# Designing a Minibinder for a SecA Domain: An Interface Studied Position by Position

## The starting design and how it sits

The target is the preprotein translocase subunit SecA from Bacteroidota, or possibly one domain of it. SecA is the motor protein that drives protein export across the bacterial membrane. The binder is a helical minibinder of 82 residues.

Target sequence: MLENSCYCCSGKAFEICCQPFLRGNRTPLIPEELMRSRYTAYVLANVDYLLETTLPSKRELYSRREIERWAKNSHWQKLEIIETEENIVMFKAYYRDKKLRPFVHYERSVFEQQEGKWYYADGTIIE

Starting design: QSEAERAFARLLRASGDDLSEAVFSIAGFAQRRGIPEDVVFRFLARRAEEEGIDLRRVARIYMAASFGSSSALRRMQRFAEQ

Predicted structure:
Amino acid sequence: MLENSCYCCSGKAFEICCQPFLRGNRTPLIPEELMRSRYTAYVLANVDYLLETTLPSKRELYSRREIERWAKNSHWQKLEIIETEENIVMFKAYYRDKKLRPFVHYERSVFEQQEGKWYYADGTIIE
Amino acid sequence: QSEAERAFARLLRASGDDLSEAVFSIAGFAQRRGIPEDVVFRFLARRAEEEGIDLRRVARIYMAASFGSSSALRRMQRFAEQ
């Protein structure tokens, strides 16, 4: 893969995959694009993007400081999209914690579209 | 189960006064061992009540570590009401 491969493991270069979304030059057109860009935002600890892409009515439920702390204390390894269907994305995120212990976060995520934009609405941990 | 809860208690003690580390460690342990979220939420809700800790704060930390699952607070509140 190219030296600048996207963090989201799409196989594309970052500059033509997630970077345009993170910079605001493009808006994700489908839930999978949004999910990939949100994963990349965790890798880069871009908390503004994570909150901006969270369903507006739910943003107040989250702590900027705690998201940043978790994102920065994690060693992100890989994103695997398992299944996509309509407004649902099932994915596995592979990472290690500060003590290098491995984790697999397996989630069924629900997205909602409001005013033409997709937002992360909720998720359920699988297994 | 009570075995899972004993492990959570050990992780809580090992984290000292660092609530964020405690919640992250418990969530991570549960995920590694396939322990259901309801077991985690029951434990966290009970400990928050016992120690007078705001359940919203506990839930916010958990949600940060779970990629934003927004149902955590409501589910923890359910167990706190028992």

Everything here is computed, not measured: the structures are models, and the effect of each mutation was inferred from how a structure prediction model rated the interface.

In the starting model, the binder's helix 4 lay along the target's stretch from E60 to W70. There, binder R60 reached L61, Y62 and S63, while I61, A64 and A65 covered E66, I67 and W70. In the loop that follows, binder F67 sat among the target's Y42, W70, W76, F91, A93 and H105, with S69 near G123. Helix 2 added F24 against R69 and W70, and D18 in a salt bridge with R69.

## Helix 4 along the target's E60 to W70 stretch

The first variant carried R60L, in helix 4. Computed for R60L: weaker binding to the target, so the starting design was kept. R60 had packed on target L61 and S63, and its side chain had hydrogen-bonded to the backbone of E60 and Y62. With leucine, the model gave no placement firm enough to read contacts from. One inference is reach: leucine is shorter than arginine and may cover this stretch less well.

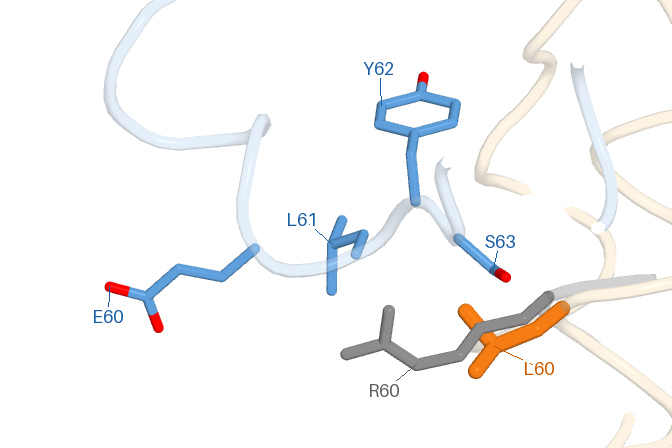
Close-up of R60L, with the old side chain gray, the new one orange and target residues E60, L61, Y62 and S63 blue. The close-ups each come from a single predicted structure, whose polar contacts are dashed; the discussion ignores those that don't recur across predictions.

Next came M63I, one helical turn further along. Introduce M63I and what you get, by prediction, is an improvement in binding; it became the running best. M63 had packed on target L61 and Y62, whereas I63 packed on Y62 alone, and a distant contact between binder E37 and target I125 disappeared. The contacts therefore shrank and do not explain the gain. Isoleucine did at least keep the position hydrophobic.

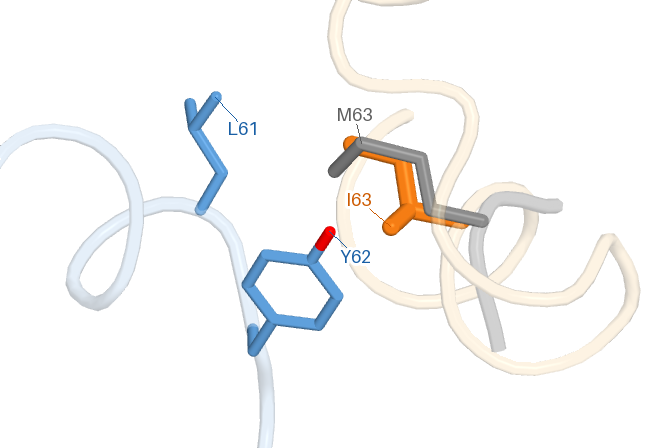
Close-up of M63I beside target residues L61 and Y62.

Position 60 was then revisited on the new background with R60M. R60M was a predicted gain for binding, and it joined M63I in the running best. The arginine's hydrogen bond to the backbone of Y62 was lost, but M60 packed on L61, Y62 and S63. Elsewhere, binder S70 gave up a hydrogen bond to target K58. A likely reason for the gain is that methionine is long, flexible and uncharged, which suits packing against L61 and Y62.

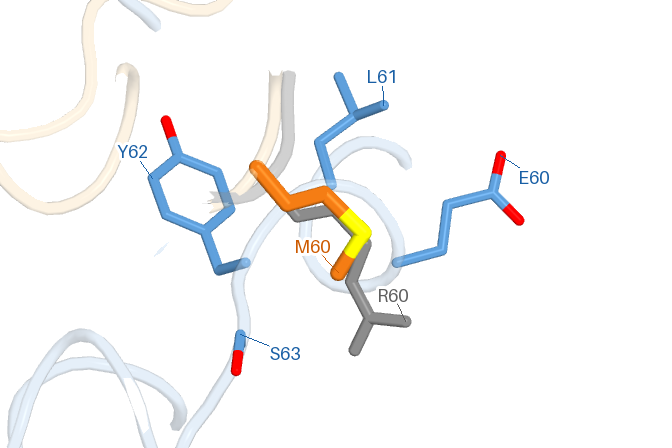
Close-up of R60M with target residues E60, L61, Y62 and S63.

A65V enlarged a small residue that packed on target W70. Computed for A65V: much weaker binding to the target, and the running best stayed as it was. No reliable pose emerged, so valine's own contacts are unknown. The inference is one of size: alanine may fit against the tryptophan where a bulkier side chain does not.

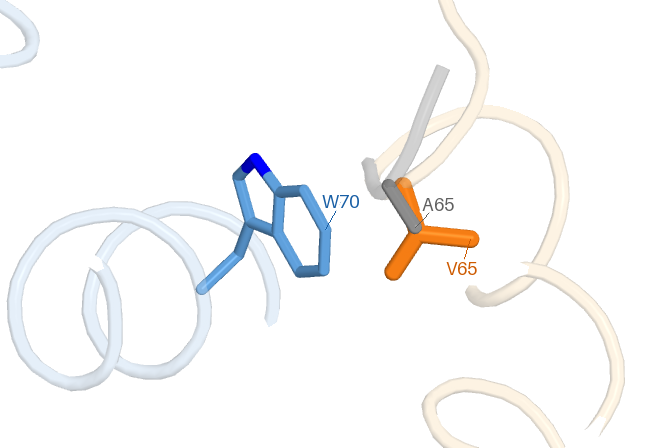
Close-up of A65V, laid onto the earlier design's pose, with target residue W70.

A64D placed an acid where alanine had packed on target E66 and I67. Introduce A64D and what you get is a steep predicted decline in binding; the mutation was dropped. The variant had no dependable pose. Charge offers a plausible reason, since aspartate would bring a negative group close to the negative E66 and set it beside the greasy I67.

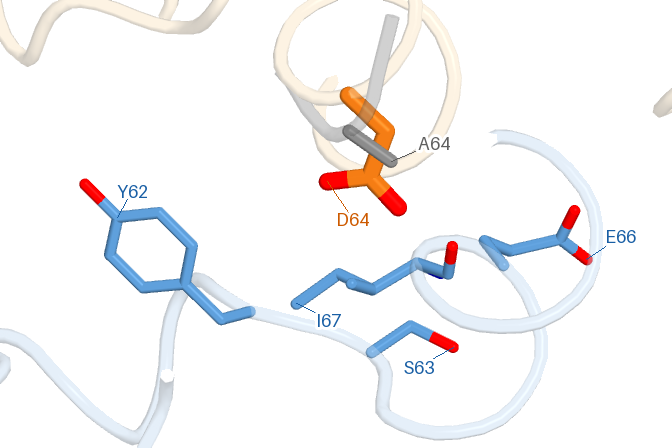
Close-up of A64D, laid onto the earlier design's pose, with target residues Y62, S63, E66 and I67.

I61Y exchanged a medium-sized aliphatic side chain for a large aromatic one. I61Y was a heavy predicted loss for binding, and I61 was retained. The isoleucine had packed on target E66; the tyrosine could not be placed with confidence. Its extra bulk may have been too much for the space beside E66.

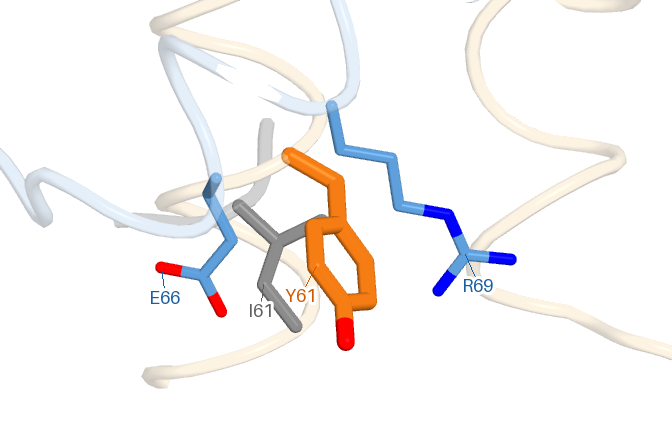
Close-up of I61Y with target residues E66 and R69.

## Helix 3, helix 4 and the F24 contact

E37R reversed the charge of a helix 3 residue that only grazed target I125. Computed for E37R: much weaker binding to the target, and the mutation was not carried forward. The interface could no longer be modelled with confidence. So slight a contact does not account for so large a drop; the glutamate may matter more to the binder itself than to the target.

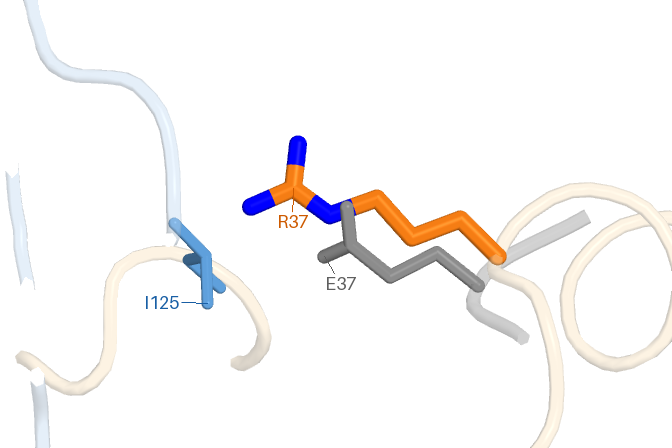
Close-up of E37R, laid onto the earlier design's pose, with target residue I125.

M60Y tried an aromatic side chain at position 60. Introduce M60Y and what you get is a large predicted decline in binding, so M60 remained. Methionine had packed on target L61, Y62 and S63, and tyrosine yielded no trustworthy pose. Tyrosine is bulkier and more rigid, which may keep it from following this surface as methionine does.

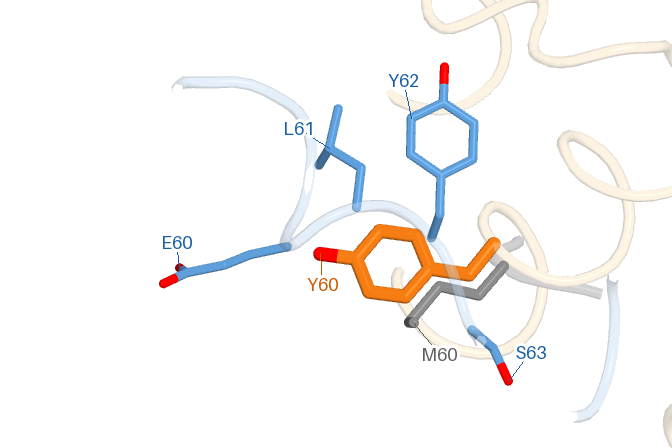
Close-up of M60Y with target residues E60, L61, Y62 and S63.

F24A cut back the helix 2 phenylalanine that packed on target R69 and W70. F24A was a severe predicted loss for binding, and the running best kept F24. No confident arrangement survived the change. Alanine is far too small to replace the broad aromatic surface that had covered W70 and R69, which probably explains much of the loss.

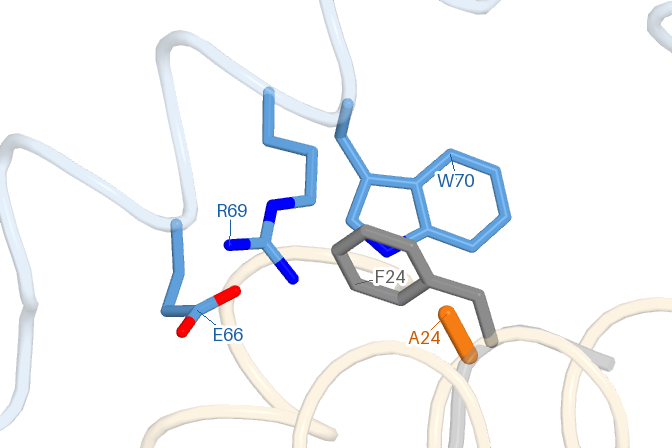
Close-up of F24A with target residues E66, R69 and W70.

## The loop after helix 4 and its flanks

F67Y added a single hydroxyl group to the loop's phenylalanine. Computed for F67Y: much weaker binding to the target, and F67 stayed. Its ring had packed on target Y42, W76, A93 and H105, while its backbone hydrogen-bonded to Y120. The tyrosine could not be confidently posed. A polar hydroxyl may be poorly accommodated in such a close, largely nonpolar setting.

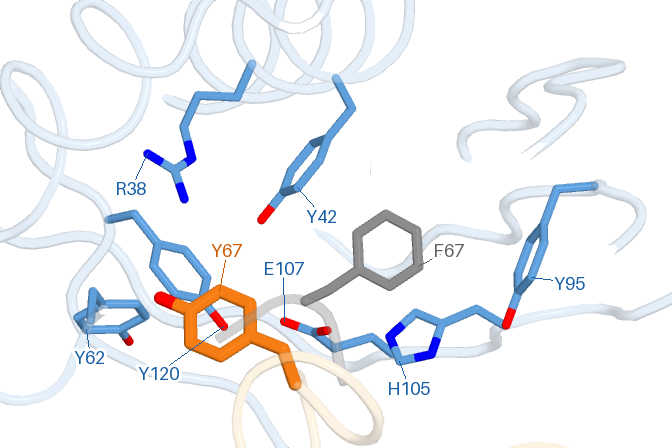
Close-up of F67Y, laid onto the earlier design's pose, with target residues R38, Y42, Y62, Y95, H105, E107 and Y120.

Two residues further along the loop, S69Q lengthened a polar side chain. Introduce S69Q and what you get is a predicted improvement in binding; it was added to the running best. S69 had hydrogen-bonded to the backbone of target G123. Q69 instead hydrogen-bonded to E107 and Y120 and packed on G123 and I125. Binder I63 also regained L61, although M60 lost Y62 and the backbone of S70 lost its hydrogen bond to D122. The likely advantage is glutamine's length, which let a polar group reach more partners.

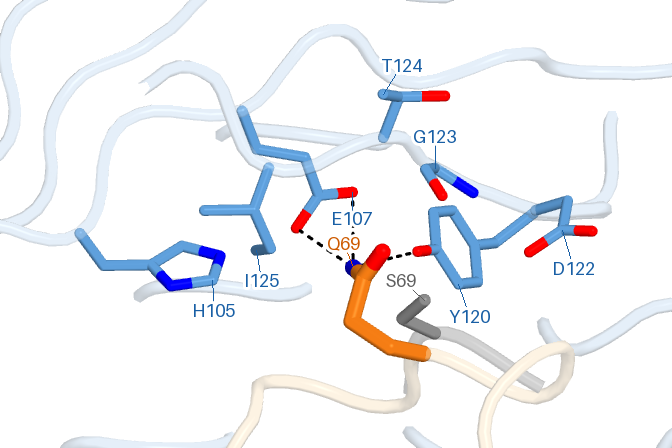
Close-up of S69Q with target residues H105, E107, Y120, D122, G123, T124 and I125.

S70P changed the neighboring residue, at the start of helix 5. S70P was a predicted loss for binding and was not kept. S70 had made only light contact with target K58, L61, A121 and D122, whereas P70 packed on K58, Y62 and D122. Binder Q31 gained a hydrogen bond to Y95, but I63 lost L61, F67 lost Y95, and Q69 lost its hydrogen bond to Y120. With gains and losses mixed, the contacts do not settle the cause.

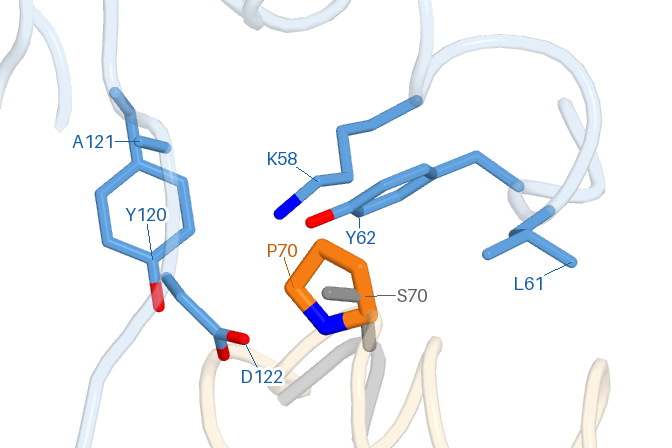
Close-up of S70P with target residues K58, L61, Y62, Y120, A121 and D122.

S66T, at the end of helix 4, added one methyl group. Computed for S66T: much weaker binding to the target, and the serine was retained. S66 had only skimmed target H105 and E107, and threonine left no reliable pose. The contacts say little about why; a lack of room for the methyl group is one possibility.

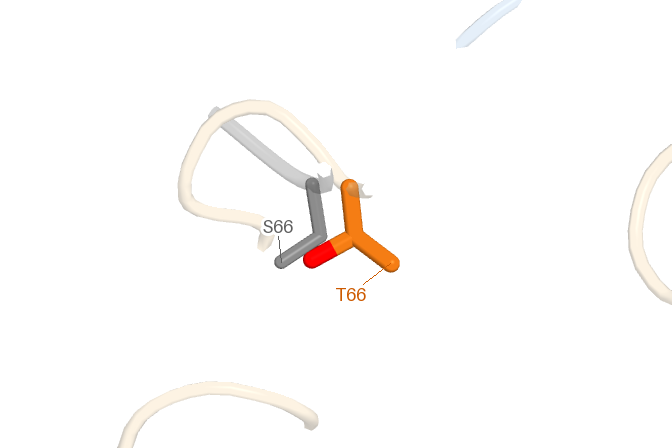
Close-up of S66T, laid onto the earlier design's pose, with no target residue close enough to be drawn.

A65S returned to the alanine facing target W70. Introduce A65S and what you get is a large predicted decline in binding, so A65 stayed. Here the pose was readable, and S65 still packed on W70. M60 regained Y62 and the backbone of S70 regained D122, while I63 lost L61 and Q69 lost its hydrogen bond to Y120. These exchanges hardly explain the size of the drop. Since serine and valine are both larger than alanine, tight space remains a reasonable inference.

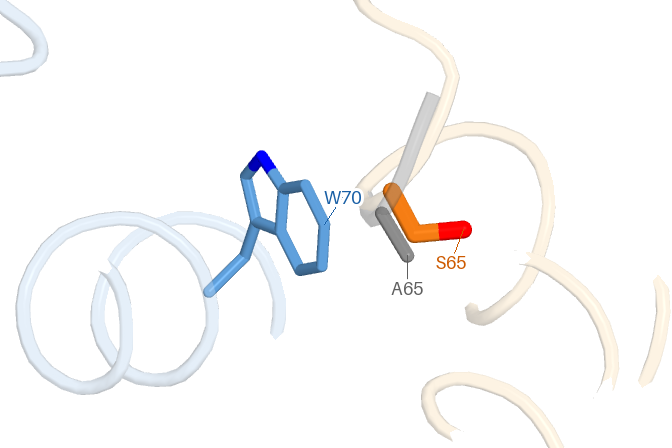
Close-up of A65S with target residue W70.

## Helices 2, 3 and 5 around the core

E21D shortened an acidic side chain in helix 2. E21D was binding-neutral by prediction, and the running best was left unchanged. E21 had formed a salt bridge with target K98; D21 lost it and merely brushed R69. The salt bridge probably contributed little to the predicted binding.

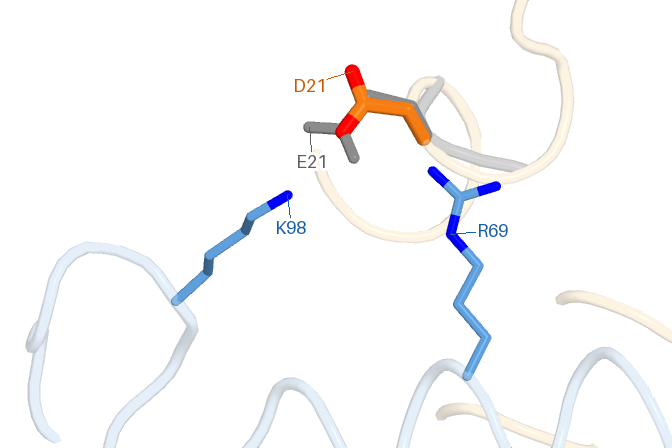
Close-up of E21D with target residues R69 and K98.

E37P tested helix 3 again. Computed for E37P: much weaker binding to the target, and E37 was kept. As before, the glutamate's faint touch on target I125 gave way to no confident pose, and the contacts do not explain the result. Proline and arginine both remove the acidic group, so its loss may be what matters.

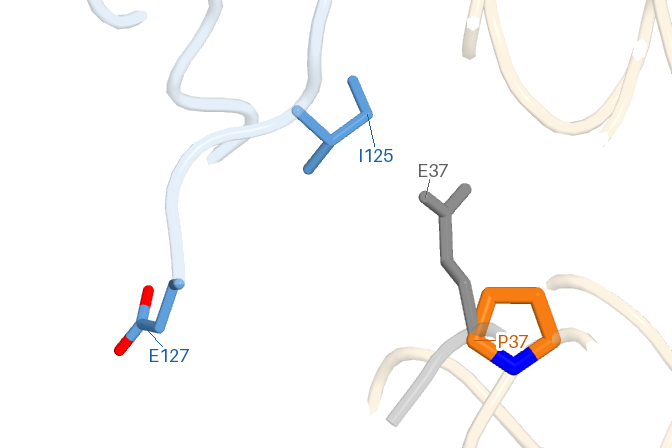
Close-up of E37P with target residues I125 and E127.

L73E put a charge into helix 5 in place of a leucine. Introduce L73E and what you get is a steep predicted decline in binding; the mutation was rejected. L73 had scarcely met target L61, and no dependable pose followed. A charged group is probably unwelcome where a hydrophobic one had been, though the slight contact leaves the size of the effect unexplained.

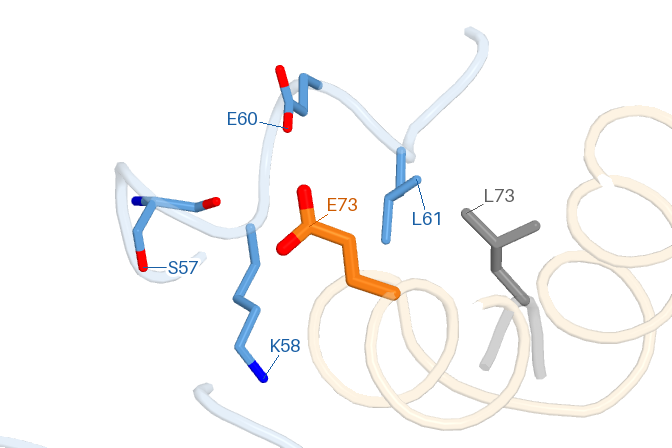
Close-up of L73E, laid onto the earlier design's pose, with target residues S57, K58, E60 and L61.

R32F replaced a helix 2 arginine that lay near the like-charged target R101 and packed on R101 and F103. R32F was predicted to be binding-neutral and was not carried forward. F32 packed on R101, P102 and F103, Q31 gained a hydrogen bond to Y95, and the backbone of S70 regained D122, but Q69 lost its hydrogen bond to Y120. Relief of the charge clash and better packing may have been offset by that loss.

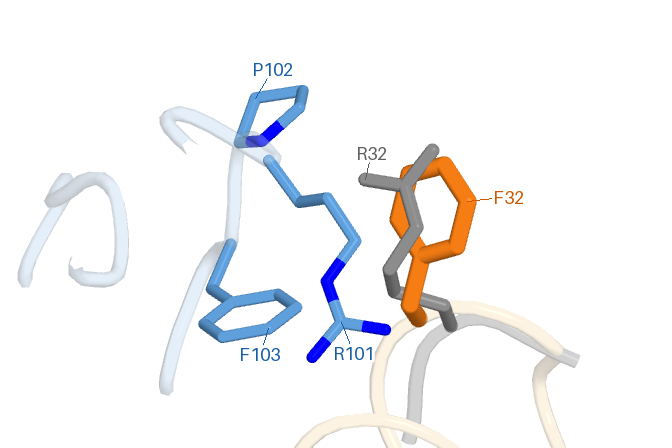
Close-up of R32F with target residues R101, P102 and F103.

## The complete complex

The overall best was the variant combining M63I, R60M and S69Q, predicted to bind far better than the starting design.

Final design: QSEAERAFARLLRASGDDLSEAVFSIAGFAQRRGIPEDVVFRFLARRAEEEGIDLRRVAMIYIAASFGQSSALRRMQRFAEQ

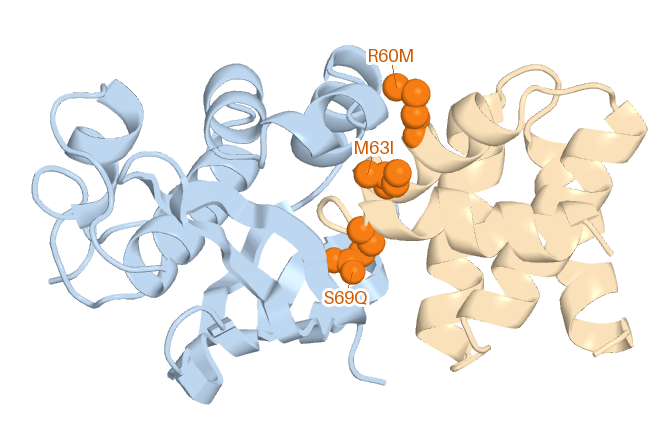
The whole final complex, target pale blue and binder pale orange, with the side chains that differ from the start shown as orange spheres.

## What this target wants from a binder

The predictions favor a hydrophobic core built around target W70 and the pocket lined by Y42, W76, A93 and H105. Position 24 calls for a large aromatic side chain, since alanine failed there, and position 67 for phenylalanine without a hydroxyl. Position 65 favors alanine; both larger residues tried were costly. Position 64 should stay free of negative charge near E66, and position 61 favors isoleucine over tyrosine.

Against L61 and Y62, position 60 favors a long, flexible, uncharged side chain: methionine improved on arginine, while leucine, tested before M63I was in place, and tyrosine did worse. Isoleucine is favored over methionine at 63, for reasons the contacts do not show. At 69, a longer polar side chain that can reach E107 and Y120 is preferred to serine.

Serine is the safer choice at 66 and 70, as are glutamate at 37 and leucine at 73, even though their contacts with the target are slight. Positions 21 and 32 appear more forgiving, at least for the single change tried at each. The chief things to avoid are extra bulk beside W70, new charge or polarity within the hydrophobic core, and the assumption that a residue with few contacts can be changed freely.